Student: What is the target here, and where does the binder sit on it?

Tutor: It is a DUF86 domain-containing protein from Micrococcales; DUF stands for "domain of unknown function". The site lies mostly on helices. Val42, Val71, Val86, Val90 and Ile98 offer greasy surface, Tyr74 adds an aromatic ring, and charged residues surround them: Asp64, Asp83, Glu85 and Glu94 are acidic, Arg89 and Arg97 basic. Both the structures and the binding outcomes we discuss are computed from models of the two proteins together, not measured.

Student: Here are the sequences we start from.

Target: MPALLADIARFAASARRVTARGHARFVDPDDDEQRRIARSLVVDLSSAADRLPASFRDARPEIDWSGIRAVRNYVAHDYDGTDMEVLWRVVAVEFPRIADALSA

Starting binder, 82 residues: NERLEELEFELDVLHGKLFLLRRIIGSLHEEYRETAAQGGSEESQERLAEIERQIARFQALYDETKAEAVEVKRQMAEVRNQ

Co-folded model of the target and the binder:
């Protein structure tokens, strides 16, 4: 379990770096590097969250665990159809919220 | 049935998108309330209008995605009745 939490913290730090590089770079039609990183982070976070013990997840009901899993399915399998603004808000808003909740 | 499996996968993807859109719209409503509580300056009024436009945009996308999911469910029912 400590290794999973360390992985999630690392993924959250990566999400913060994507956000810090700015929205303009994120949505640049000629450079998809940041969007590819964001998609990978969603999959990685969701996979790590799925491996956490049920007792740990049950102790944190404010985190929407089933929603994290559902978002993975969308992002992992709809690369061409993924809305850039949806993905941006996941990285800029939802990931920091999840990381903060896990730190409490 | 290969066709049914494809439709089930597509529906699962659409449900993930709907779930994410609900969270985004909820987050934008929170931002609206916080911005409104800060006062009535022209800058605050402009930000409120922008948040409203974003809510409308994501709500429209949600409605479109929901209609798509309904259509996929209809197609699944057709396959099952064959």
């Amino acid at each position: 379990m400590p290794a999973l939490l360390a992985d999630i913290a690392r993924f959250a730090a990566s999400a913060r770096r994507v956000t810090a590089r700015g929205h303009a770079r994120f949505v640049d039609p000629d450079d998809d590097e940041q969007r590819r990183i964001a998609r990978s982070l969603v999959v990685d976070l969701s996979s790590a969250a799925d491996r956490l013990p049920a007792s740990f997840r049950d102790a944190r009901p404010e985190i929407d665990w089933s929603g994290i899993r559902a978002v993975r399915n969308y992002v992992a399998h709809d690369y061409d159809g993924t809305d850039m603004e949806v993905l941006w808000r996941v990285v800029a808003v939802e990931f920091p919220r999840i990381a903060d909740a896990l730190s409490a | 049935n290969e066709r049914l499996e494809e439709l089930e996968f597509e529906l699962d993807v659409l449900h993930g998108k709907l779930f994410l859109l609900r969270r985004i719209i909820g987050s934008l409503h929170e931002e609206y309330r916080e911005t409104a509580a800060q006062g009535g300056s022209e800058e605050s009024q402009e930000r409120l209008a922008e948040i409203e436009r974003q809510i409308a945009r994501f709500q429209a996308l949600y409605d479109e995605t929901k209609a798509e999911a309904v259509e996929v469910k209809r197609q699944m029912a057709e396959v099952r009745n064959q």

Student: So each round changes the best design so far, the parent, and a mutation is kept only if the prediction improves. First, leucine in place of Arg23. This arginine is on the binder's helix 1, in salt bridges with target Asp64 and Glu94. Would the swap tighten or loosen the grip on the target?

Tutor: Tighten it, by a large predicted margin, so Leu23 joins the parent. Leu23 rests against Glu94, and both salt bridges are gone. A greasy side chain may simply suit this spot better than a charged one, though the contacts alone don't fully explain so large a gain.

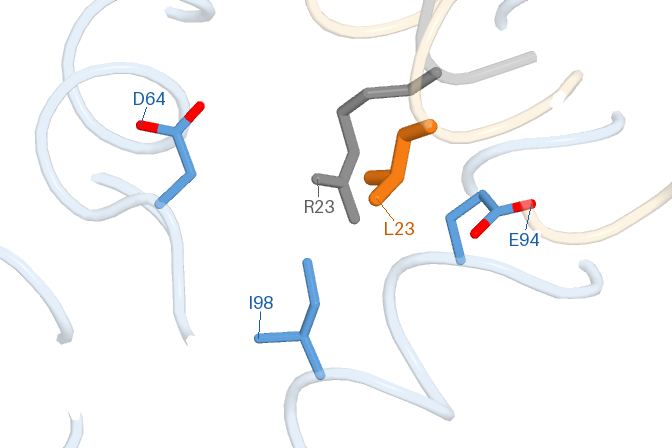
Leucine (orange) in place of the binder's Arg23 (gray), with target Asp64, Glu94 and Ile98 in blue. These views use one predicted model apiece and draw its polar contacts as dashes; the discussion ignores those that don't recur across predictions.

Student: Next, helix 2. Phe58 lies against target Glu85 and Val86. Suppose histidine were introduced in its place. What would happen to binding?

Tutor: It would probably weaken, and by a lot; the parent stays as it is. His58 keeps only a faint touch on Val86. The likely reason is that histidine is smaller and more polar, so it covers less of the greasy surface.

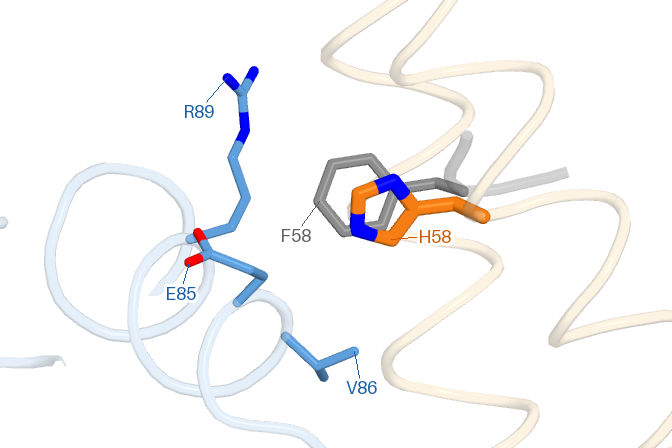
Histidine in place of the binder's Phe58, near target Glu85, Val86 and Arg89.

Student: Now two mutations together on helix 1: alanine in place of Leu23, which rests on target Glu94, and valine in place of Leu28, which rests on Arg89. Assess whether the pair damages binding.

Tutor: It does; predicted binding suffers badly, and neither is kept. Ala23 makes only slight contact with Asp64, while Val28 still reaches Arg89. Both changes remove bulk, which may cost buried surface, but the round can't say which matters more.

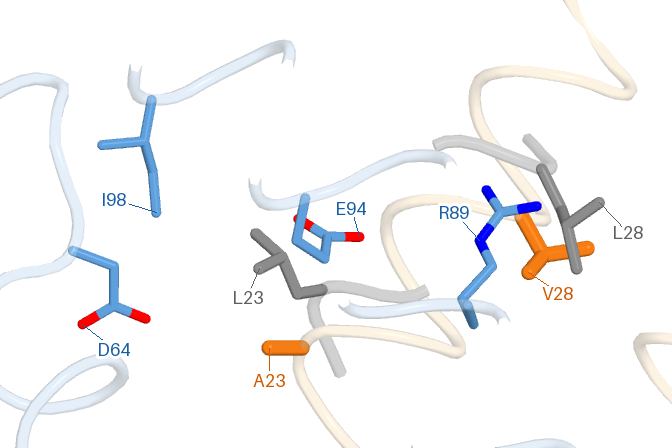
Alanine in place of Leu23 and valine in place of Leu28, with target Asp64, Arg89, Glu94 and Ile98.

Student: Valine in place of Leu28 again, this time with glutamine in place of Ser27. The serine hydrogen-bonds to target Arg89 and Glu94. Claim: this variant and the parent bind about equally. True or false?

Tutor: False; the variant is predicted to bind far worse, so the parent is unchanged. Gln27 keeps the hydrogen bond to Glu94 but not the one to Arg89, and Val28 still touches Arg89. The longer glutamine may fit less neatly than serine, though the blame could fall on either mutation.

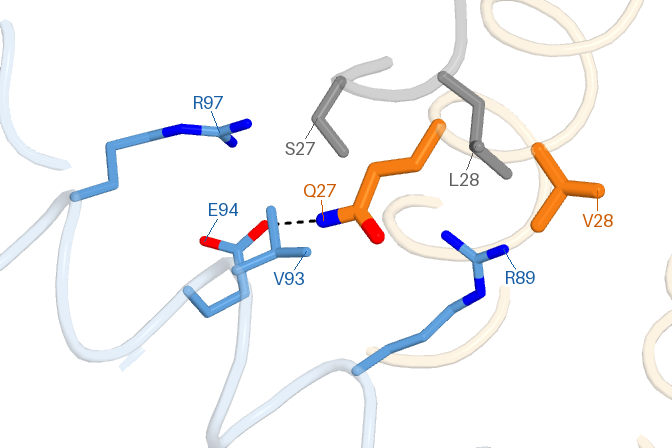
Glutamine in place of Ser27 and valine in place of Leu28, with target Arg89, Val93, Glu94 and Arg97.

Student: Phenylalanine in place of Leu21, on helix 1, and arginine in place of Leu61, on helix 2. Leu21 only grazes target Val86; Leu61 sits on Thr82. Does the pair disrupt the binder's association with the target?

Tutor: Yes, association is strongly disrupted in the prediction, and the parent stands. Yet both newcomers find partners: Phe21 settles on Val86, and Arg61 forms a salt bridge with Asp83. Meanwhile Lys17 loses its own salt bridge with Asp83, perhaps because the two positive side chains compete for one acid.

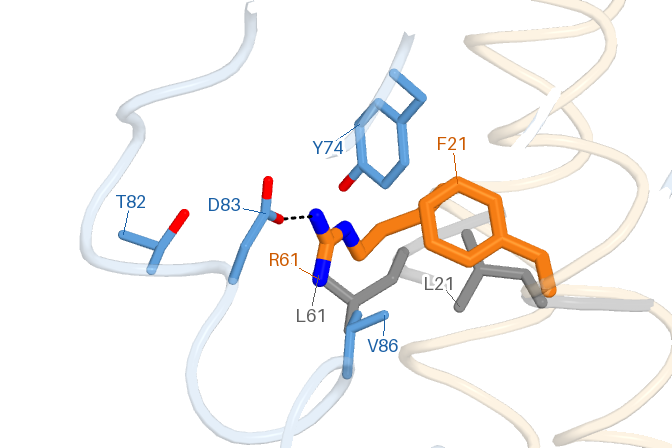
Phenylalanine in place of Leu21 and arginine in place of Leu61, with target Tyr74, Thr82, Asp83 and Val86.

Student: Leu20, on helix 1, touches target Val71, Tyr74, Val86 and Val90. Would arginine in place of Leu20 tighten or loosen the grip?

Tutor: Loosen it, severely, according to the prediction, and the parent keeps its leucine. The model can't place the arginine reliably, so there are no new contacts to read. A positive charge is probably a poor match for a patch of valines.

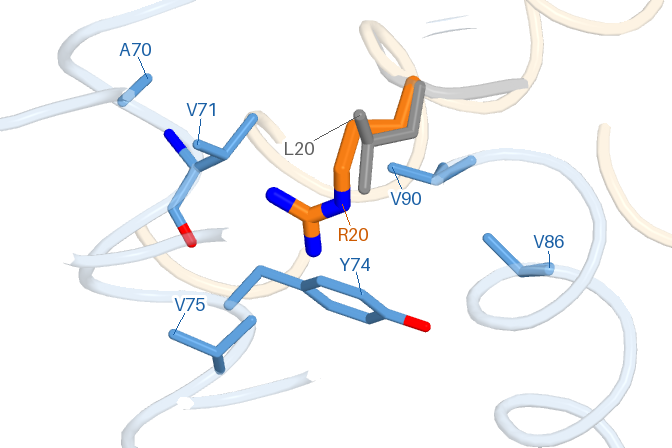
Arginine in place of Leu20, laid onto the earlier design's pose, near target Ala70, Val71, Tyr74, Val75, Val86 and Val90.

Student: One residue back is Phe19, against target Asp64, Gly67, Ile68 and Val71. Suppose asparagine were introduced there. What would happen?

Tutor: Binding would probably weaken a great deal, so Phe19 remains. Asn19 has only light contact with Asp64, Ser66 and Ala70. A small polar side chain likely can't replace the surface a phenyl ring covers.

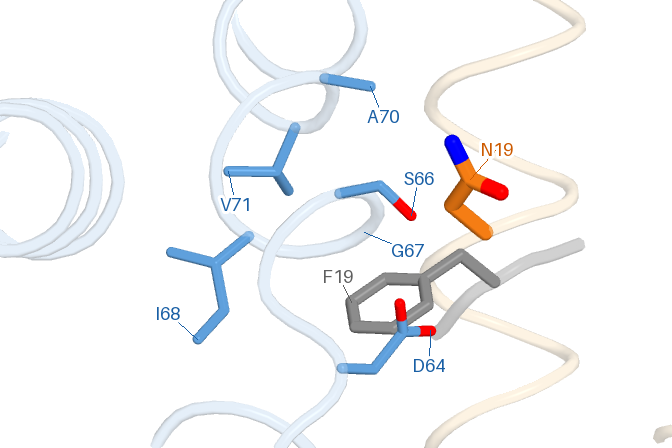
Asparagine in place of Phe19, with target Asp64, Ser66, Gly67, Ile68, Ala70 and Val71.

Student: Asp12, nearer the start of helix 1, sits against target Asn73. Assess whether methionine in place of Asp12 damages binding.

Tutor: It doesn't; predicted binding is stable, about level with the parent, which is left unchanged. Met12 also sits against Asn73. This position seems not to depend on a negative charge, perhaps because either side chain can cover the asparagine.

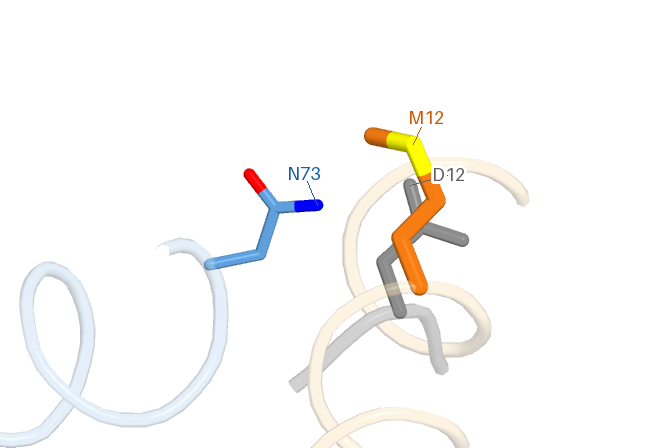
Methionine in place of Asp12, beside target Asn73.

Student: Lys17 touches target Tyr74 and forms a salt bridge with Asp83. Claim: a variant with methionine in place of Lys17 binds about as well as the parent. True or false?

Tutor: False; it is predicted to bind far worse, and Lys17 stays. Met17 still lies on Tyr74 but has no charge to offer Asp83. Losing that pairing is a plausible cause.

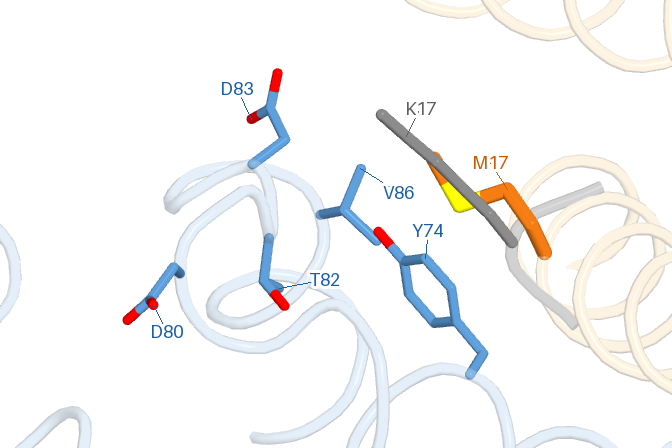
Methionine in place of Lys17, with target Tyr74, Asp80, Thr82, Asp83 and Val86.

Student: Another pair: threonine in place of Asp12, which sits against target Asn73, and phenylalanine in place of Leu20, which touches Val71, Tyr74, Val86 and Val90. Does this disrupt association?

Tutor: No, association is promoted; the prediction is better, and both mutations enter the parent. Thr12 hydrogen-bonds to Asn73. Phe20 keeps Val71, Tyr74 and Val90, gives up Val86 and reaches Val42. The larger aromatic ring may suit this greasy patch, but the two changes aren't tested apart.

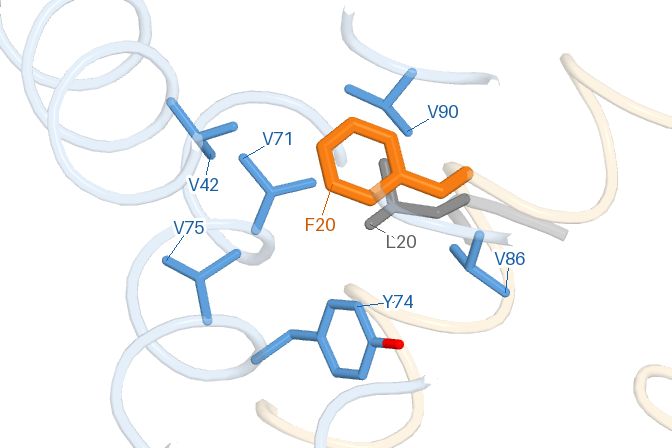
Phenylalanine in place of Leu20, with target Val42, Val71, Tyr74, Val75, Val86 and Val90.

Student: Methionine in place of Arg22, which has a salt bridge with target Asp64, together with leucine in place of Ile24, which touches Val86, Arg89 and Glu94. Tighter or looser?

Tutor: Looser, by a wide predicted margin, and both mutations are dropped. Met22 finds no lasting partner on the target, whereas Leu24 keeps all of the isoleucine's contacts and adds Val90. The missing charge opposite Asp64 is a reasonable suspect, though not a proven one.

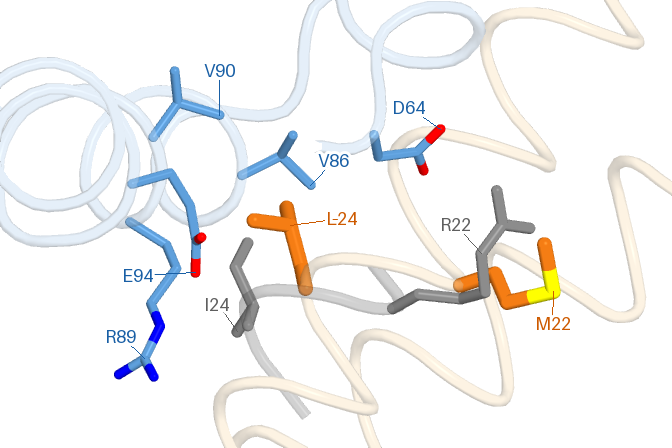
Methionine in place of Arg22 and leucine in place of Ile24, with target Asp64, Val86, Arg89, Val90 and Glu94.

Student: Suppose alanine replaced Val13 and glycine replaced Arg57. Val13, on helix 1, touches target Asn73, Tyr74 and His77; Arg57, on helix 2, has no steady contact in the current parent. What would happen to binding?

Tutor: It would likely improve, and both mutations are carried forward. Ala13 keeps only Asn73, and Gly57 touches nothing. Fewer contacts don't explain a gain; perhaps the smaller alanine eases the fit nearby, but the two can't be separated.

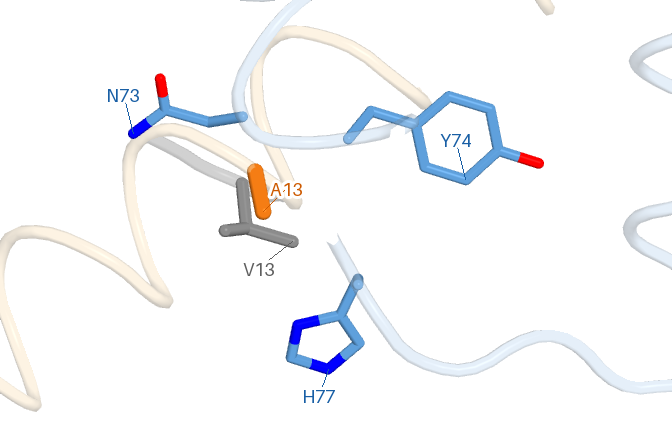
Alanine in place of Val13, near target Asn73, Tyr74 and His77.

Student: In this parent, Phe19 touches target Asp64, Gly67, Ile68, Val71 and Ile98, and Phe58 touches Glu85, Val86 and Arg89. Assess whether isoleucine in place of Phe19 plus glutamine in place of Phe58 damages binding.

Tutor: It does; predicted binding suffers heavily, and the parent is kept. Neither new side chain gets a trustworthy position in the model. Two aromatic rings vanish at once, which probably hurts, but this round can't divide the loss between them.

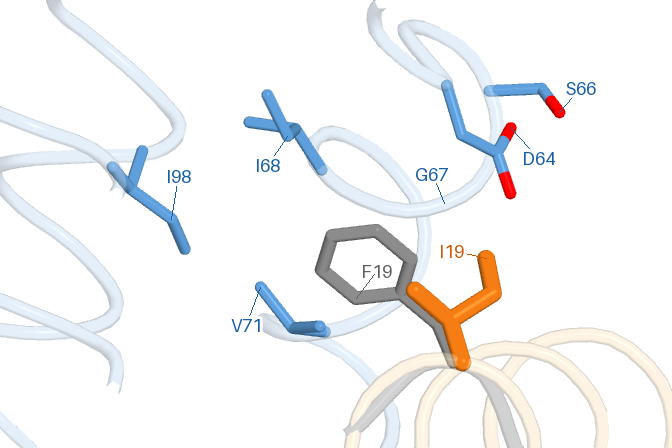
Isoleucine in place of Phe19, laid onto the earlier design's pose, with target Asp64, Ser66, Gly67, Ile68, Val71 and Ile98.

Student: Leucine in place of Phe9, which rests on target Asn73, and asparagine in place of Lys17, with its Tyr74 contact and Asp83 salt bridge. Claim: this variant and the parent bind about equally. True or false?

Tutor: False; the variant is predicted to bind far worse, and the parent holds. Leu9 shifts to His77. Asn17 hydrogen-bonds to Thr82 and to the backbone of Gly81, but being neutral it can't form a salt bridge with Asp83. That loss may contribute, alongside whatever the change at 9 does.

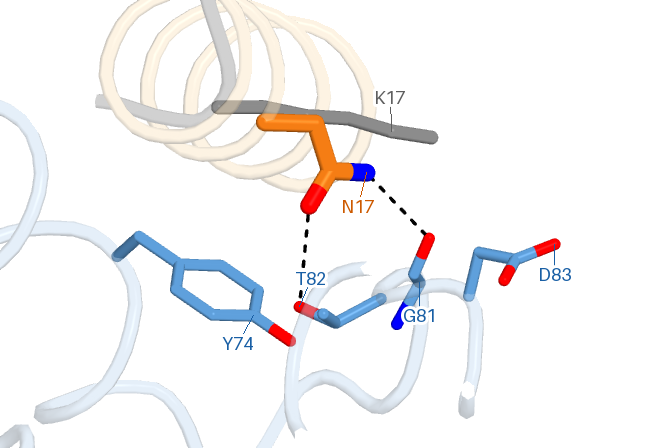
Asparagine in place of Lys17, with target Tyr74, Gly81, Thr82 and Asp83.

Student: What about isoleucine in place of Phe19 on its own? The phenylalanine has the same five target neighbors: Asp64, Gly67, Ile68, Val71 and Ile98. Does the swap disrupt association?

Tutor: Yes, association is strongly disrupted in the prediction, so Phe19 stays. The model again gives Ile19 no dependable position. Isoleucine is greasy too, so greasiness alone seems insufficient; the size or aromatic character of phenylalanine probably matters.

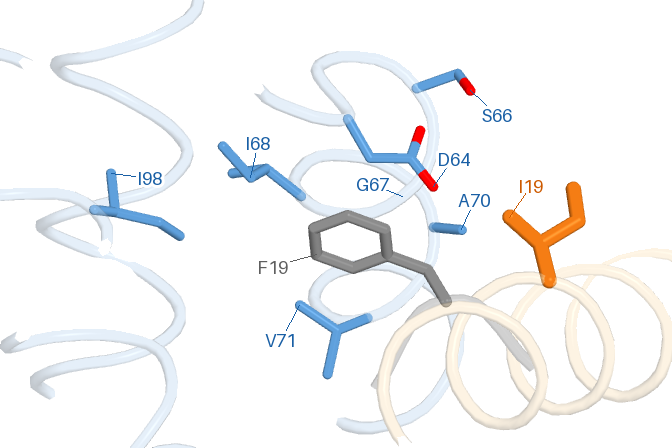
Isoleucine alone in place of Phe19, with target Asp64, Ser66, Gly67, Ile68, Ala70, Val71 and Ile98.

Student: Then tyrosine in place of Phe19, which keeps a ring, along with alanine in place of Leu28, which rests on target Arg89. Tighten or loosen?

Tutor: Loosen, again by a large predicted margin, and neither is adopted. Tyr19 keeps Asp64, Gly67, Ile68 and Val71 but loses Ile98; Ala28 makes only a light touch on Arg89. Tyrosine's added polar hydroxyl or alanine's lost bulk could be responsible.

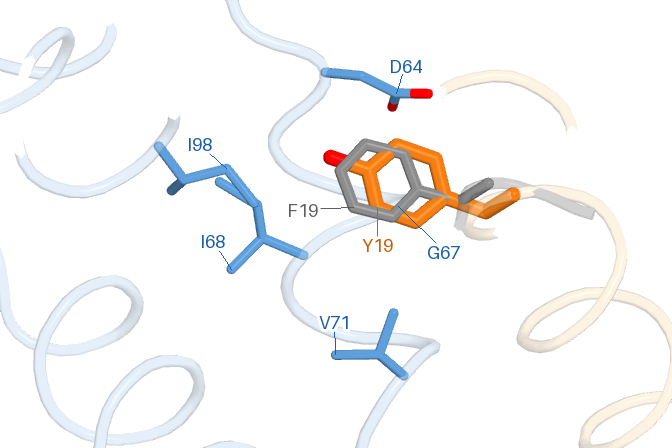
Tyrosine in place of Phe19, with target Asp64, Gly67, Ile68, Val71 and Ile98.

Student: Suppose tryptophan went in at two places: for Lys17, which touches target Tyr74 and pairs with Asp83, and for Phe20, which touches Val42, Val71, Tyr74 and Val90. What then?

Tutor: Binding would probably weaken greatly, and the parent remains. The model is unsure where either tryptophan goes. Crowding by two bulky rings and the loss of lysine's charge are both possible causes, inseparable here.

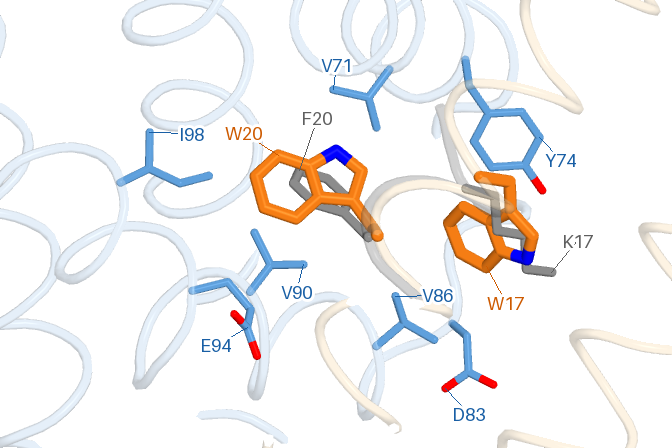
Tryptophan in place of Lys17 and of Phe20, with target Val71, Tyr74, Asp83, Val86, Val90, Glu94 and Ile98.

Student: And leucine in place of both Phe9, on target Asn73, and Phe20, on Val42, Val71, Tyr74 and Val90? Assess whether that damages binding.

Tutor: It does; predicted binding suffers badly, and both phenylalanines stay. Leu9 has just a weak contact with His77, and Leu20 keeps its neighbors except Val42. Less aromatic surface is a likely factor, though the two positions change together.

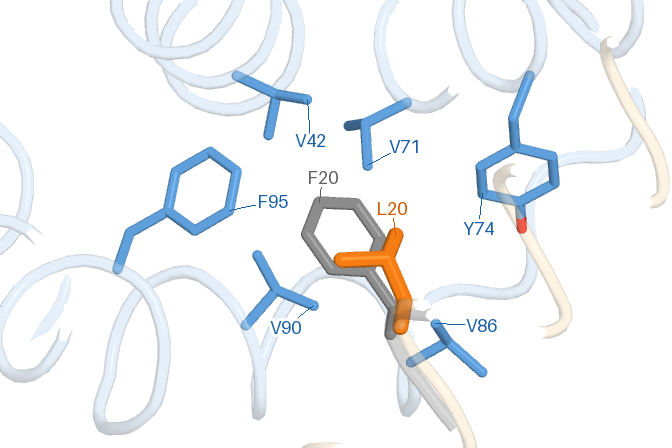
Leucine in place of Phe20, with target Val42, Val71, Tyr74, Val86, Val90 and Phe95.

Student: So which design comes out on top?

Tutor: The parent from the round that brought in Ala13 and Gly57. It carries Thr12, Ala13, Phe20, Leu23 and Gly57, and is predicted to bind far better than the starting design.

Best design: NERLEELEFELTALHGKLFFLRLIIGSLHEEYRETAAQGGSEESQERLAEIERQIAGFQALYDETKAEAVEVKRQMAEVRNQ

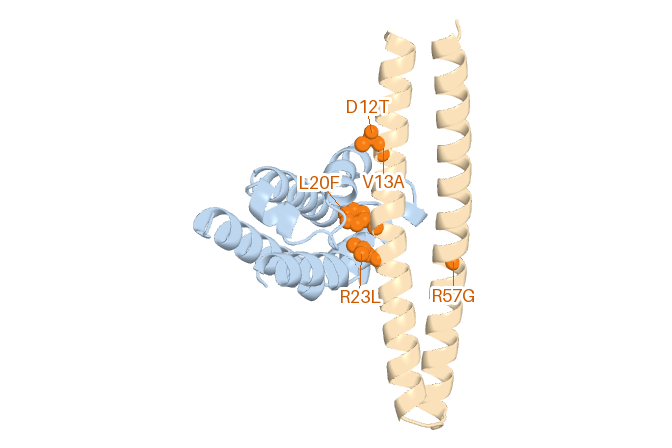
The whole final complex, target in pale blue and binder in pale orange, with side chains that differ from the start as orange spheres.

Student: What does this target want from a binder, then?

Tutor: The predictions favor a helix 1 that presents large greasy side chains, helped by a few well-placed charges. Position 19 is the clearest case: it wants phenylalanine, since asparagine and isoleucine each fail alone, and tyrosine fails alongside another change. Position 20, facing Val71, Tyr74 and Val90, needs a greasy side chain. Arginine alone is very damaging there, and phenylalanine looks better than leucine, though it was always tested with a partner. On helix 2, position 58 also favors phenylalanine; histidine alone is costly.

Position 17 favors lysine, which can touch Tyr74 and pair with Asp83. Methionine alone does badly, although the methionine variant at 12 also loses that salt bridge in the model without a predicted penalty, so the pairing may not be the whole story. Position 23 prefers leucine to arginine, even beside acidic residues.

Position 12 is tolerant: aspartate and methionine come out about equal, and threonine arrives in an improved pair. Alanine at 13 is likewise favored only as part of a pair. At 9, 22, 24, 27, 28 and 61, every change tested came with another and did badly, so keeping the existing residues is the cautious choice.

What to avoid is a charge against the valine patch, small or polar replacements for Phe19 and Phe58, and the assumption that a new contact means better binding. Arg61 gains a salt bridge, and its variant is still predicted to be far worse.